User: The target is a ketoreductase (KR) domain-containing protein from Agaricomycetes.

Target sequence: MPPAASGFTISFSKKCIVVTGGNRGIGYAFTRAAASAGANVAVIYRSSKDAEEVTEKVGKEFGVKTKAYRCDVSNTVLVNETFKKINNEMGPISGLIANAGISVVKPAMDLTADDFHTVYDVNVFGVFNTARAAAKYVPPHVFAHSPSWLLL

Starting minibinder: MRILETATAFLRASNGSDRYARLDAVEYVDDDGNIVDRAVVIYRDGDRIRTVDLPLMEAFRFAADYLNQ

The two are predicted to dock like this:
Amino acid sequence: MPPAASGFTISFSKKCIVVTGGNRGIGYAFTRAAASAGANVAVIYRSSKDAEEVTEKVGKEFGVKTKAYRCDVSNTVLVNETFKKINNEMGPISGLIANAGISVVKPAMDLTADDFHTVYDVNVFGVFNTARAAAKYVPPHVFAHSPSWLLL
Amino acid sequence: MRILETATAFLRASNGSDRYARLDAVEYVDDDGNIVDRAVVIYRDGDRIRTVDLPLMEAFRFAADYLNQ
Repeated sequence: MPPAASGFTISFSKKCIVVTGGNRGIGYAFTRAAASAGANVAVIYRSSKDAEEVTEKVGKEFGVKTKAYRCDVSNTVLVNETFKKINNEMGPISGLIANAGISVVKPAMDLTADDFHTVYDVNVFGVFNTARAAAKYVPPHVFAHSPSWLLL
Repeated sequence: MRILETATAFLRASNGSDRYARLDAVEYVDDDGNIVDRAVVIYRDGDRIRTVDLPLMEAFRFAADYLNQ
């Protein structure tokens, strides 16, 4: 039974949720959802020029701390460094939304092997890299050794 | 309906319990052309695994309520 009328508390208050691609698309929706539940939100983005502005506006709207971190999640060293920085600046990491998906938009006959490698590197290796980096801050049974991010 | 993106959230309790929740989310364009975000929350209720399908904002708050129990 949901106790929404009384005894309700938001379990993410003063905790940090990391959202890859949190400045656009479904990642942005997650950024807003986490902020509305009282969480501080660290948005990881690759290249968007307005990610910092978009992220800051969410923080102001919901009265929580937000910050955008530029990080190509296919780069393992950078991901680990970024998570360490987030944990130091934003508070203890207690959640991860892993979707930094990209696509290459061009006619099919213009697609190259490099285009496929770039999409694969971000969409597959990036998810593994961020989940592995998050495991240091979240109990291992949540993320450890799960290639599909499924725990049930 | 046209699916635009999917994402997975892994959330844990921060109150000392061993509760966790997973959200499997989808963003799509509905028949009216509106962008819609929904998620299925997957969580443990006793010895059963349960799911609930909600708009994303409500799904996240459902998960927060569950984790705070």

All structures and binding effects discussed here are predictions, not measurements.

Binder leucine 11 to phenylalanine and arginine 61 to valine: good idea or bad idea for binding? Leu11 touches target Phe12, while Arg61 has no steady contact.

Reply: Bad idea; predicted binding drops sharply. The mutant has no reliable bound arrangement. A larger ring on the first strand may crowd the interface, but the substitutions cannot be judged separately. The starting design remains the current lead.

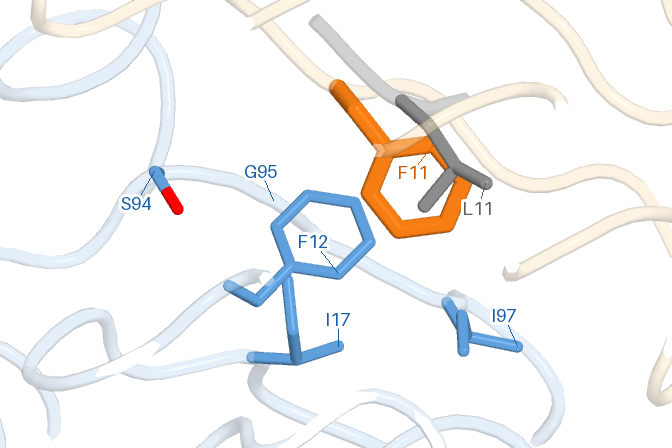
Binder leucine 11 (gray) to phenylalanine (orange), with target residues including Phe12, Ile17 and Ile97 in blue. These views use one predicted model apiece and draw its polar contacts as dashes; the description keeps to bonds found in a majority of the models.

User: Choose a label for binder serine 14 to glutamate with isoleucine 42 to leucine: beneficial, detrimental or neutral. Ser14, in a loop, touches target Lys15 and hydrogen-bonds to the Ser11 backbone; Ile42 has no steady contact.

Reply: Detrimental, as modelled. Glu14 keeps target Lys15 but loses the hydrogen bond. It forms no salt bridge, so its charge may go uncompensated.

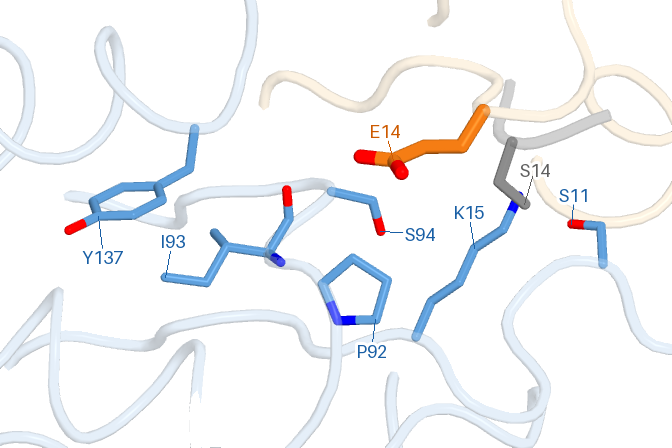
Binder serine 14 to glutamate, near target Ser11 and Lys15.

User: Do binder leucine 56 to valine and phenylalanine 60 to isoleucine improve binding? From the helix, Leu56 touches target Ala29 and Phe30, and Phe60 sits among target Phe12, Phe30, Ala33, Ala34 and Ala37.

Reply: No, predicted binding is worse. Val56 adds target Ile26, but Ile60 reaches only Phe30 and Ala33, probably underfilling this hydrophobic pocket.

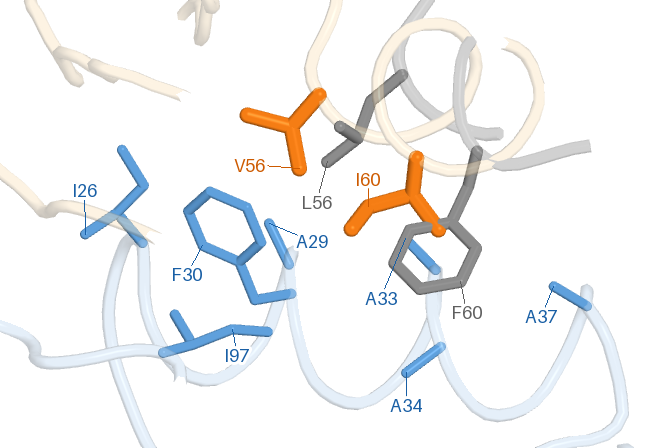
Binder phenylalanine 60 to isoleucine and leucine 56 to valine, near target Ala29, Phe30 and Ala33.

User: Is binder phenylalanine 60 to histidine, alone in that same pocket, predicted to be better?

Reply: No, predicted worse. His60 keeps target Phe30, Ala33 and Ala34 but loses Phe12 and Ala37. A smaller, more polar ring seems a poor match for these nonpolar walls.

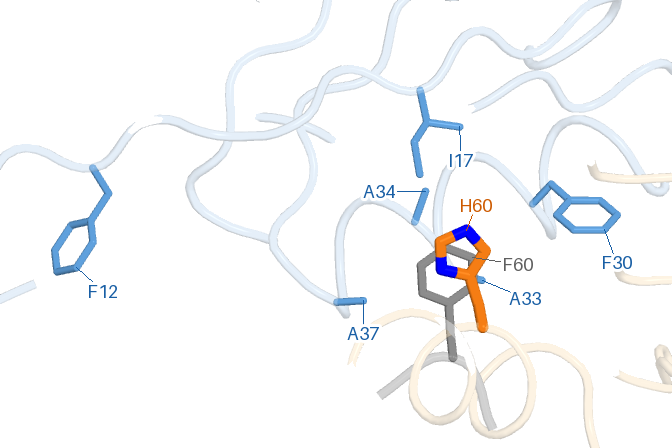
Binder phenylalanine 60 to histidine, near target Phe12, Phe30 and Ala37.

User: Binder tyrosine 20 to phenylalanine and glutamate 27 to histidine, on the second strand: good idea or bad? Tyr20 has no steady contact; Glu27 touches target Ile26 and hydrogen-bonds to its backbone.

Reply: Bad idea; computed binding drops. Phe20 gains target Val142 and Phe143, while His27 touches Gly25 and Ile26 without the hydrogen bond. These mixed changes leave the cause unclear.

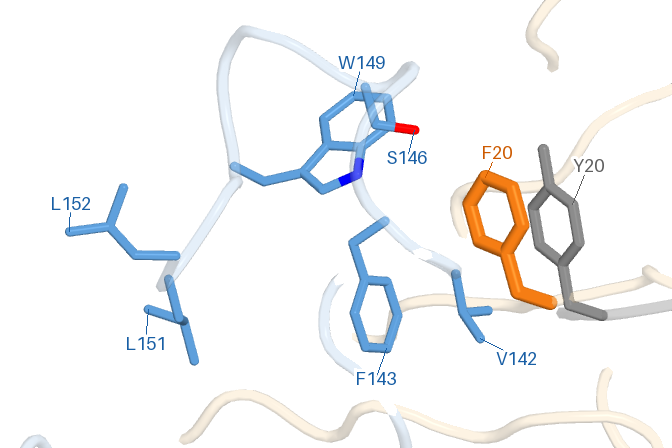
Binder tyrosine 20 to phenylalanine, near target Val142 and Phe143.

User: Beneficial, detrimental or neutral: binder serine 14 to valine with alanine 25 to lysine? Ser14 meets target Ser11 and Lys15, and Ala25 lies against target Phe30.

Reply: Strongly detrimental in the prediction, with no convincing complex. A long, charged lysine facing the target's Phe30 is a plausible cause, though valine may contribute.

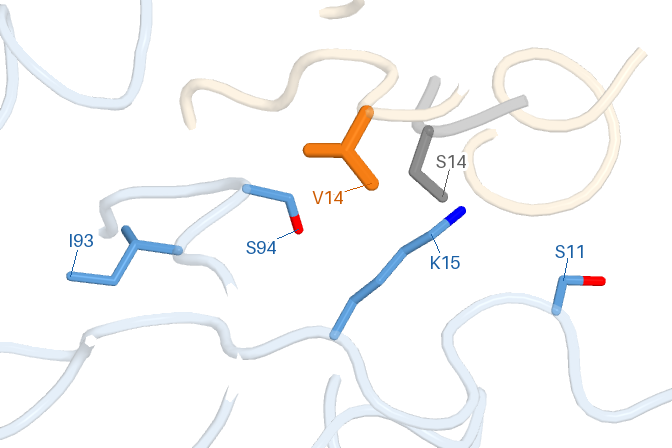
Binder serine 14 to valine, near target Ser11 and Lys15.

User: Does binder isoleucine 49 to glutamate improve binding? Ile49, on the fourth strand, has no lasting contact with the target.

Reply: Yes, predicted binding goes up, and this becomes the current lead. Glu49 touches target Phe143 and Ala144, hydrogen-bonding to the latter's backbone, and binder Arg44 bonds to the target's Val142 backbone. These polar links may secure that stretch of the target.

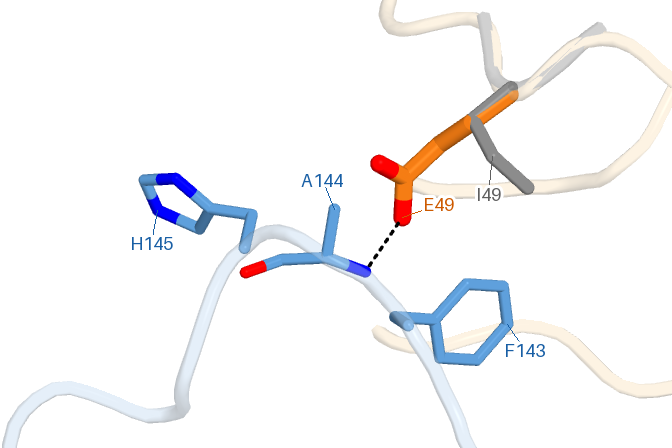
Binder isoleucine 49 to glutamate, near target Phe143 and Ala144, with the old binder overlaid on the new pose.

User: Is binder threonine 8 to valine with tyrosine 20 to proline predicted to be better? Thr8 pairs backbones with target Ala98 and hydrogen-bonds to Trp149; Tyr20 now touches target Pro139 and His141.

Reply: No, predicted far worse, and no dependable binding mode emerges. Proline lacks a backbone NH and may disrupt the second strand, although this pair does not isolate it.

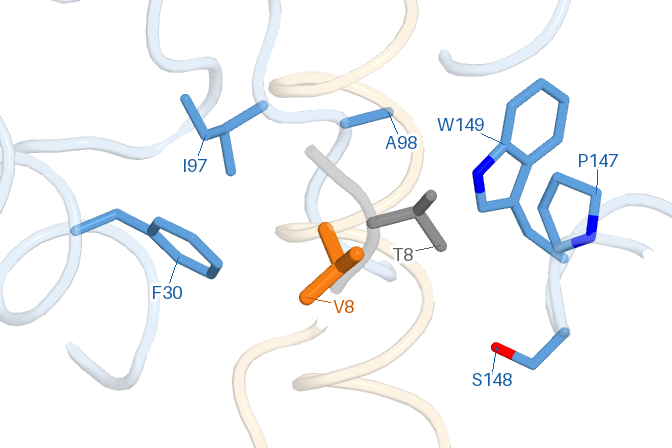
Binder threonine 8 to valine, overlaid on the earlier pose near target Ala98 and Trp149.

User: Binder phenylalanine 10 to tryptophan and alanine 25 to glycine: good idea or bad? Phe10 pairs backbones with target Leu96 and touches Trp149; Ala25 touches target Phe30.

Reply: Good idea; predicted affinity rises, and both join the current lead. Trp10 keeps the pairing, nestles among target Leu96, Ala98, Val142, Phe143 and Leu150, and hydrogen-bonds to Ser146. Gly25 only grazes target Ile26 and Phe30. Either broader packing at 10 or extra room at 25 could be responsible.

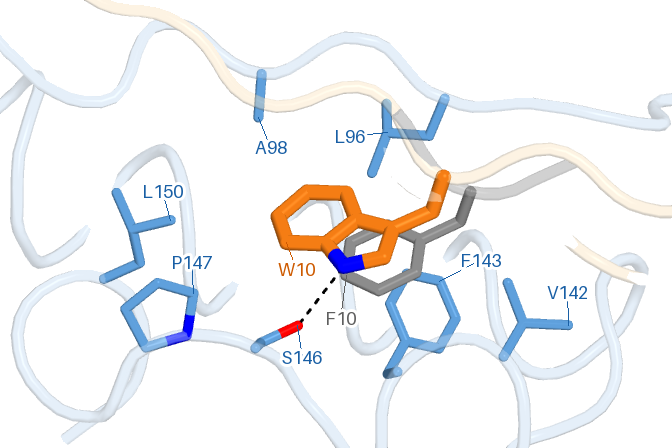
Binder phenylalanine 10 to tryptophan, near target Leu96, Phe143 and Ser146.

User: Which label fits binder glutamate 27 to leucine: beneficial, detrimental or neutral? Glu27 currently rests against target Gly25 and Ile26.

Reply: Neutral, as predicted, so the current lead keeps glutamate. Leu27 touches the same residues, suggesting that the charge matters little here.

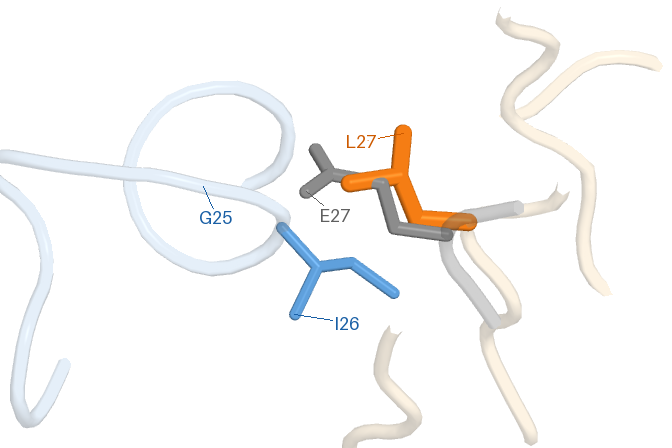
Binder glutamate 27 to leucine, near target Gly25 and Ile26.

User: Do binder aspartate 37 to glutamate and leucine 56 to lysine strengthen binding? Asp37, on the third strand, touches target Ala29; Leu56 covers target Ala29 and Phe30.

Reply: No, the mutant is expected to bind far worse and cannot be placed reliably. Burying lysine's charge against that nonpolar patch is the likelier problem.

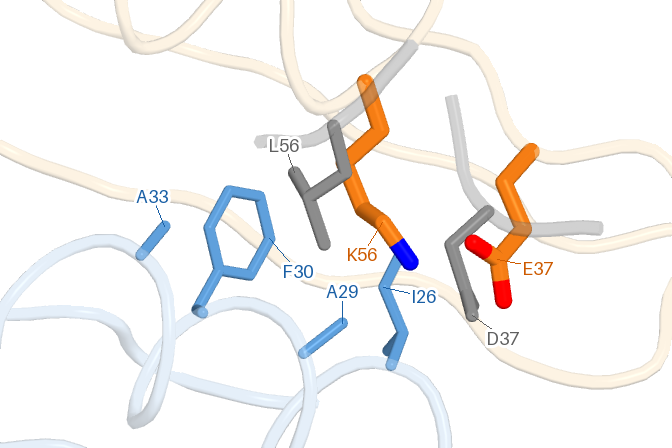
Binder leucine 56 to lysine and aspartate 37 to glutamate, near target Ala29 and Phe30.

User: Is binder alanine 9 to valine with phenylalanine 60 to alanine predicted to be better? Ala9 touches target Phe30 and Ile97; Phe60 fills its pocket, now also reaching target Ile17.

Reply: No, predicted much worse. Val9 keeps its neighbours, but Ala60 reaches only target Ala33 and the binder shifts. Emptying the pocket probably removes an anchor.

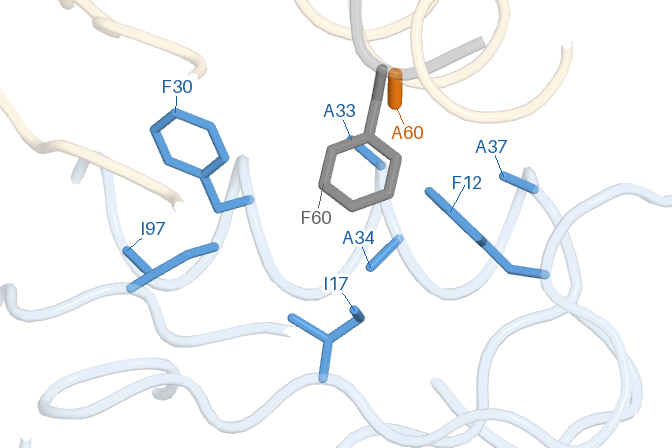
Binder phenylalanine 60 to alanine, near target Phe12, Phe30 and Ala33.

User: Binder tryptophan 10 to phenylalanine, a reversal: good idea or bad? Trp10's target contacts include Leu96, Phe143 and Ser146.

Reply: Neither, really. Predicted binding holds steady, and tryptophan stays. Phe10 keeps the backbone pairing and touches target Pro140 and Trp149 instead. Either ring appears adequate, which points to binder Gly25 as the source of the earlier gain.

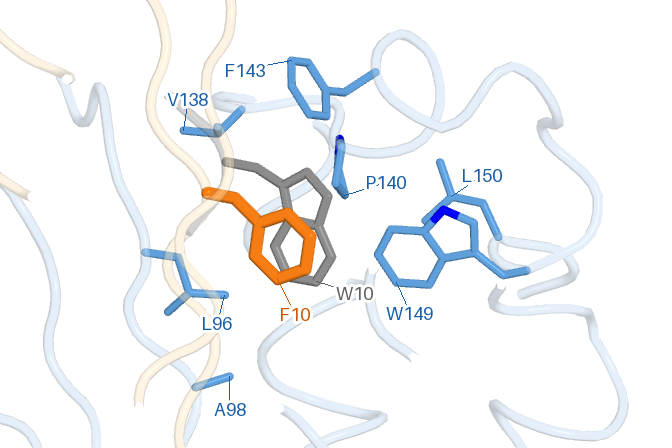
Binder tryptophan 10 to phenylalanine, near target Leu96, Pro140 and Trp149.

User: Beneficial, detrimental or neutral: binder threonine 8 to valine with arginine 12 to proline? Thr8 pairs with target Ala98. Arg12 pairs backbones with target Ser94, touches Val138 and Pro139, and hydrogen-bonds to the Tyr137 backbone.

Reply: Beneficial, as modelled; both enter the current lead. Val8 keeps its pairing, Pro12 touches target Ser94 and Val142 without arginine's hydrogen bonds, and the binder's Asp18 backbone bonds to target His141. Proline may stiffen this part of the strand, but the contacts do not clearly explain the gain. Valine's acceptance here suggests that Pro20 caused the earlier drop.

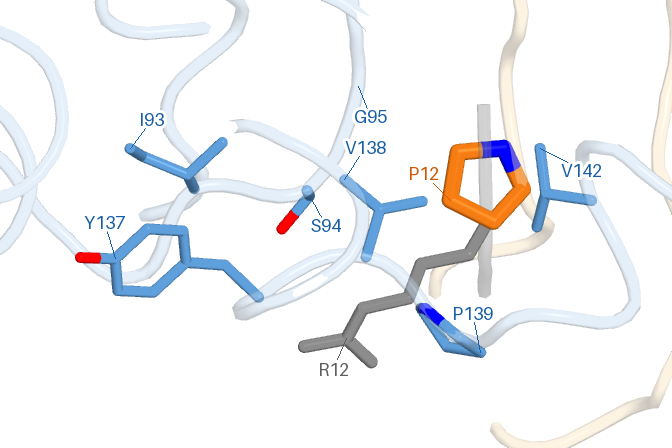
Binder arginine 12 to proline, near target Ser94 and Val142.

User: Do binder isoleucine 3 to leucine and glutamate 5 to phenylalanine improve binding? Ile3 brushes target Ser103. Glu5 forms a salt bridge with target Arg24 and hydrogen-bonds to the Ile26 backbone.

Reply: No, predicted binding weakens. Leu3 skims target Val104, and Phe5 lies against target Arg24, Gly25, Ile26 and Ile102. That packing apparently cannot replace the salt bridge and hydrogen bond.

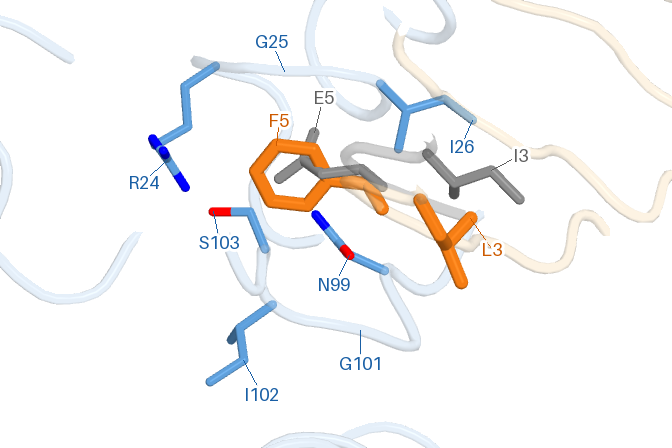
Binder glutamate 5 to phenylalanine and isoleucine 3 to leucine, near target Arg24, Ile26 and Ser103.

User: Is binder phenylalanine 60 to leucine with arginine 61 to phenylalanine predicted to be better? Phe60 occupies the pocket around target Phe30; Arg61 has no steady partner.

Reply: No, predicted worse. Leu60 loses target Ala34 and Ala37, while Phe61 picks up target Phe8 and Ala37. A neighbouring ring seems not to compensate for an underfilled pocket.

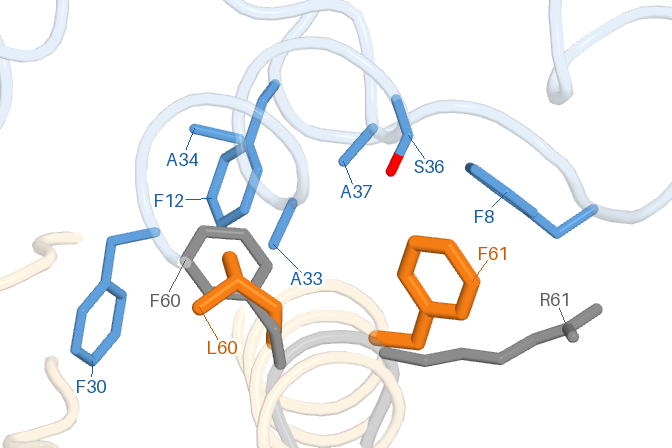
Binder phenylalanine 60 to leucine and arginine 61 to phenylalanine, near target Phe8, Phe30 and Ala37.

User: Binder leucine 23 to tyrosine and phenylalanine 60 to aspartate: good idea or bad? Leu23 touches target Phe30 from the second strand, as Phe60 does from its pocket.

Reply: Bad idea; computed binding falls steeply. Tyr23 retains its contact, but Asp60 hardly reaches target Ile10 and Ala33. A short, charged side chain probably leaves the pocket empty and is costly to bury.

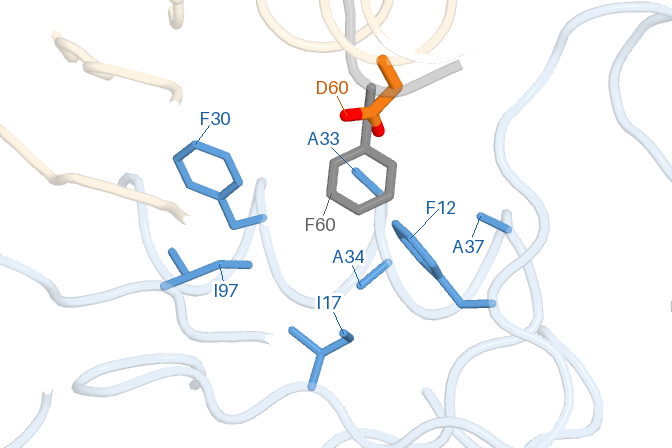
Binder phenylalanine 60 to aspartate, near target Phe12, Phe30 and Ala33.

User: Beneficial, detrimental or neutral: binder serine 14 to threonine with tyrosine 20 to tryptophan? Ser14 still meets target Ser11 and Lys15; Tyr20 touches target His141, Val142 and His145.

Reply: Beneficial in the prediction, making this the current lead. Thr14 keeps only target Lys15, so the Ser11 hydrogen bond appears dispensable. Trp20 touches target Val142 and hydrogen-bonds to His145, while binder Arg22 bonds to the target's Ser146 backbone. A closer fit to this loop may explain the gain, though neither substitution is isolated.

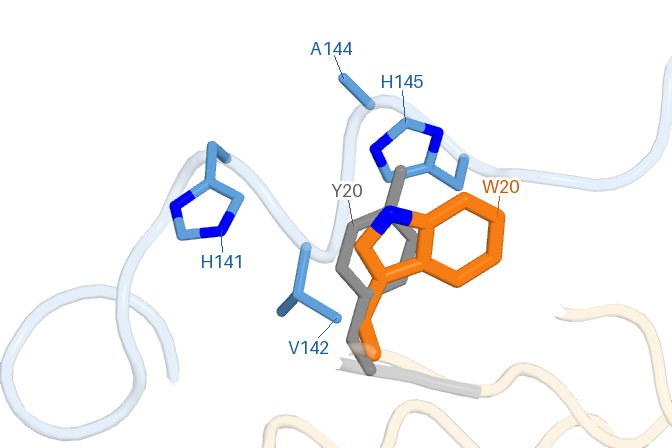
Binder tyrosine 20 to tryptophan, near target Val142 and His145.

User: Do binder alanine 9 to phenylalanine and phenylalanine 60 to lysine improve binding? Ala9 touches target Ile97, and Phe60 still fills the pocket around target Phe30.

Reply: No, predicted binding is far worse, with no trustworthy complex. Lysine likely brings charge into the hydrophobic pocket, and a ring at binder position 9 may crowd the strand pairing.

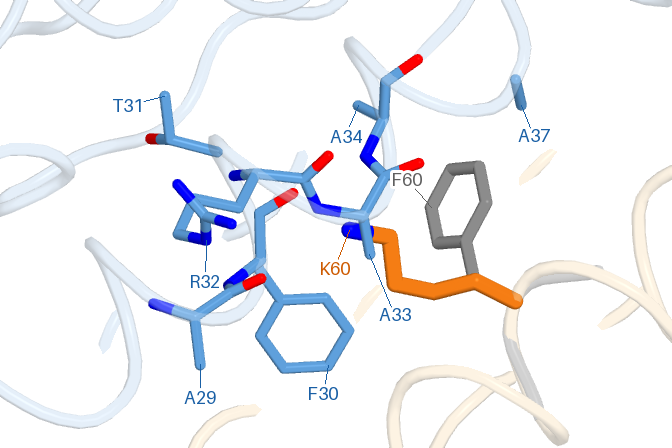
Binder phenylalanine 60 to lysine, overlaid on the earlier pose near target Phe30, Ala33 and Ala37.

User: Which design is best overall?

Reply: The current lead, carrying Val8, Trp10, Pro12, Thr14, Trp20, Gly25 and Glu49. It is predicted to bind far better than the start, with a confidently modelled interface.

Final sequence: MRILETAVAWLPATNGSDRWARLDGVEYVDDDGNIVDRAVVIYRDGDRERTVDLPLMEAFRFAADYLNQ

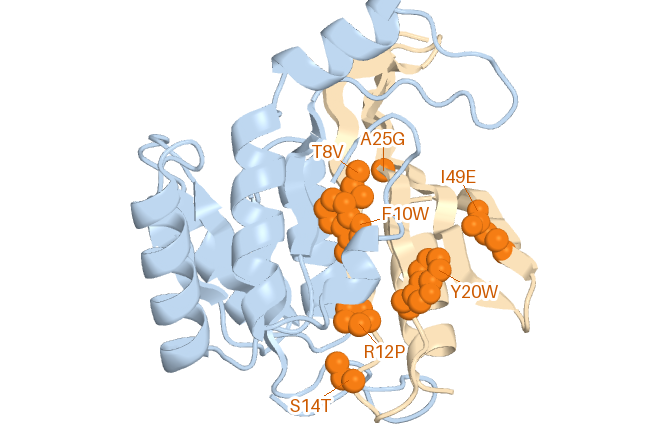
The final complex, with the target pale blue, the binder pale orange and side chains that differ from the start as orange spheres.

User: What does this target want from a binder?

Reply: The predictions favor a first strand whose backbone pairs with target Leu96, Ala98, Ala100 and Gly101 through binder positions 10, 8 and 6, with glutamate at 5 meeting target Arg24. On the binder's helix, they favor phenylalanine at 60 for the pocket around target Phe12 and Phe30, supported by nonpolar leucine at 56.

They also favor a tiny residue at binder position 25 and accept either phenylalanine or tryptophan at 10. Glu49 helps on its own, although its contacts do not persist in the final model. Val8 with Pro12, and Thr14 with Trp20, are supported only as pairs.

The predictions argue against smaller or polar residues at 60. Less certainly, since these come from paired substitutions, they disfavor lysine at 25 or 56, bulk at 9, proline at 20 and losing the carboxylate at 5.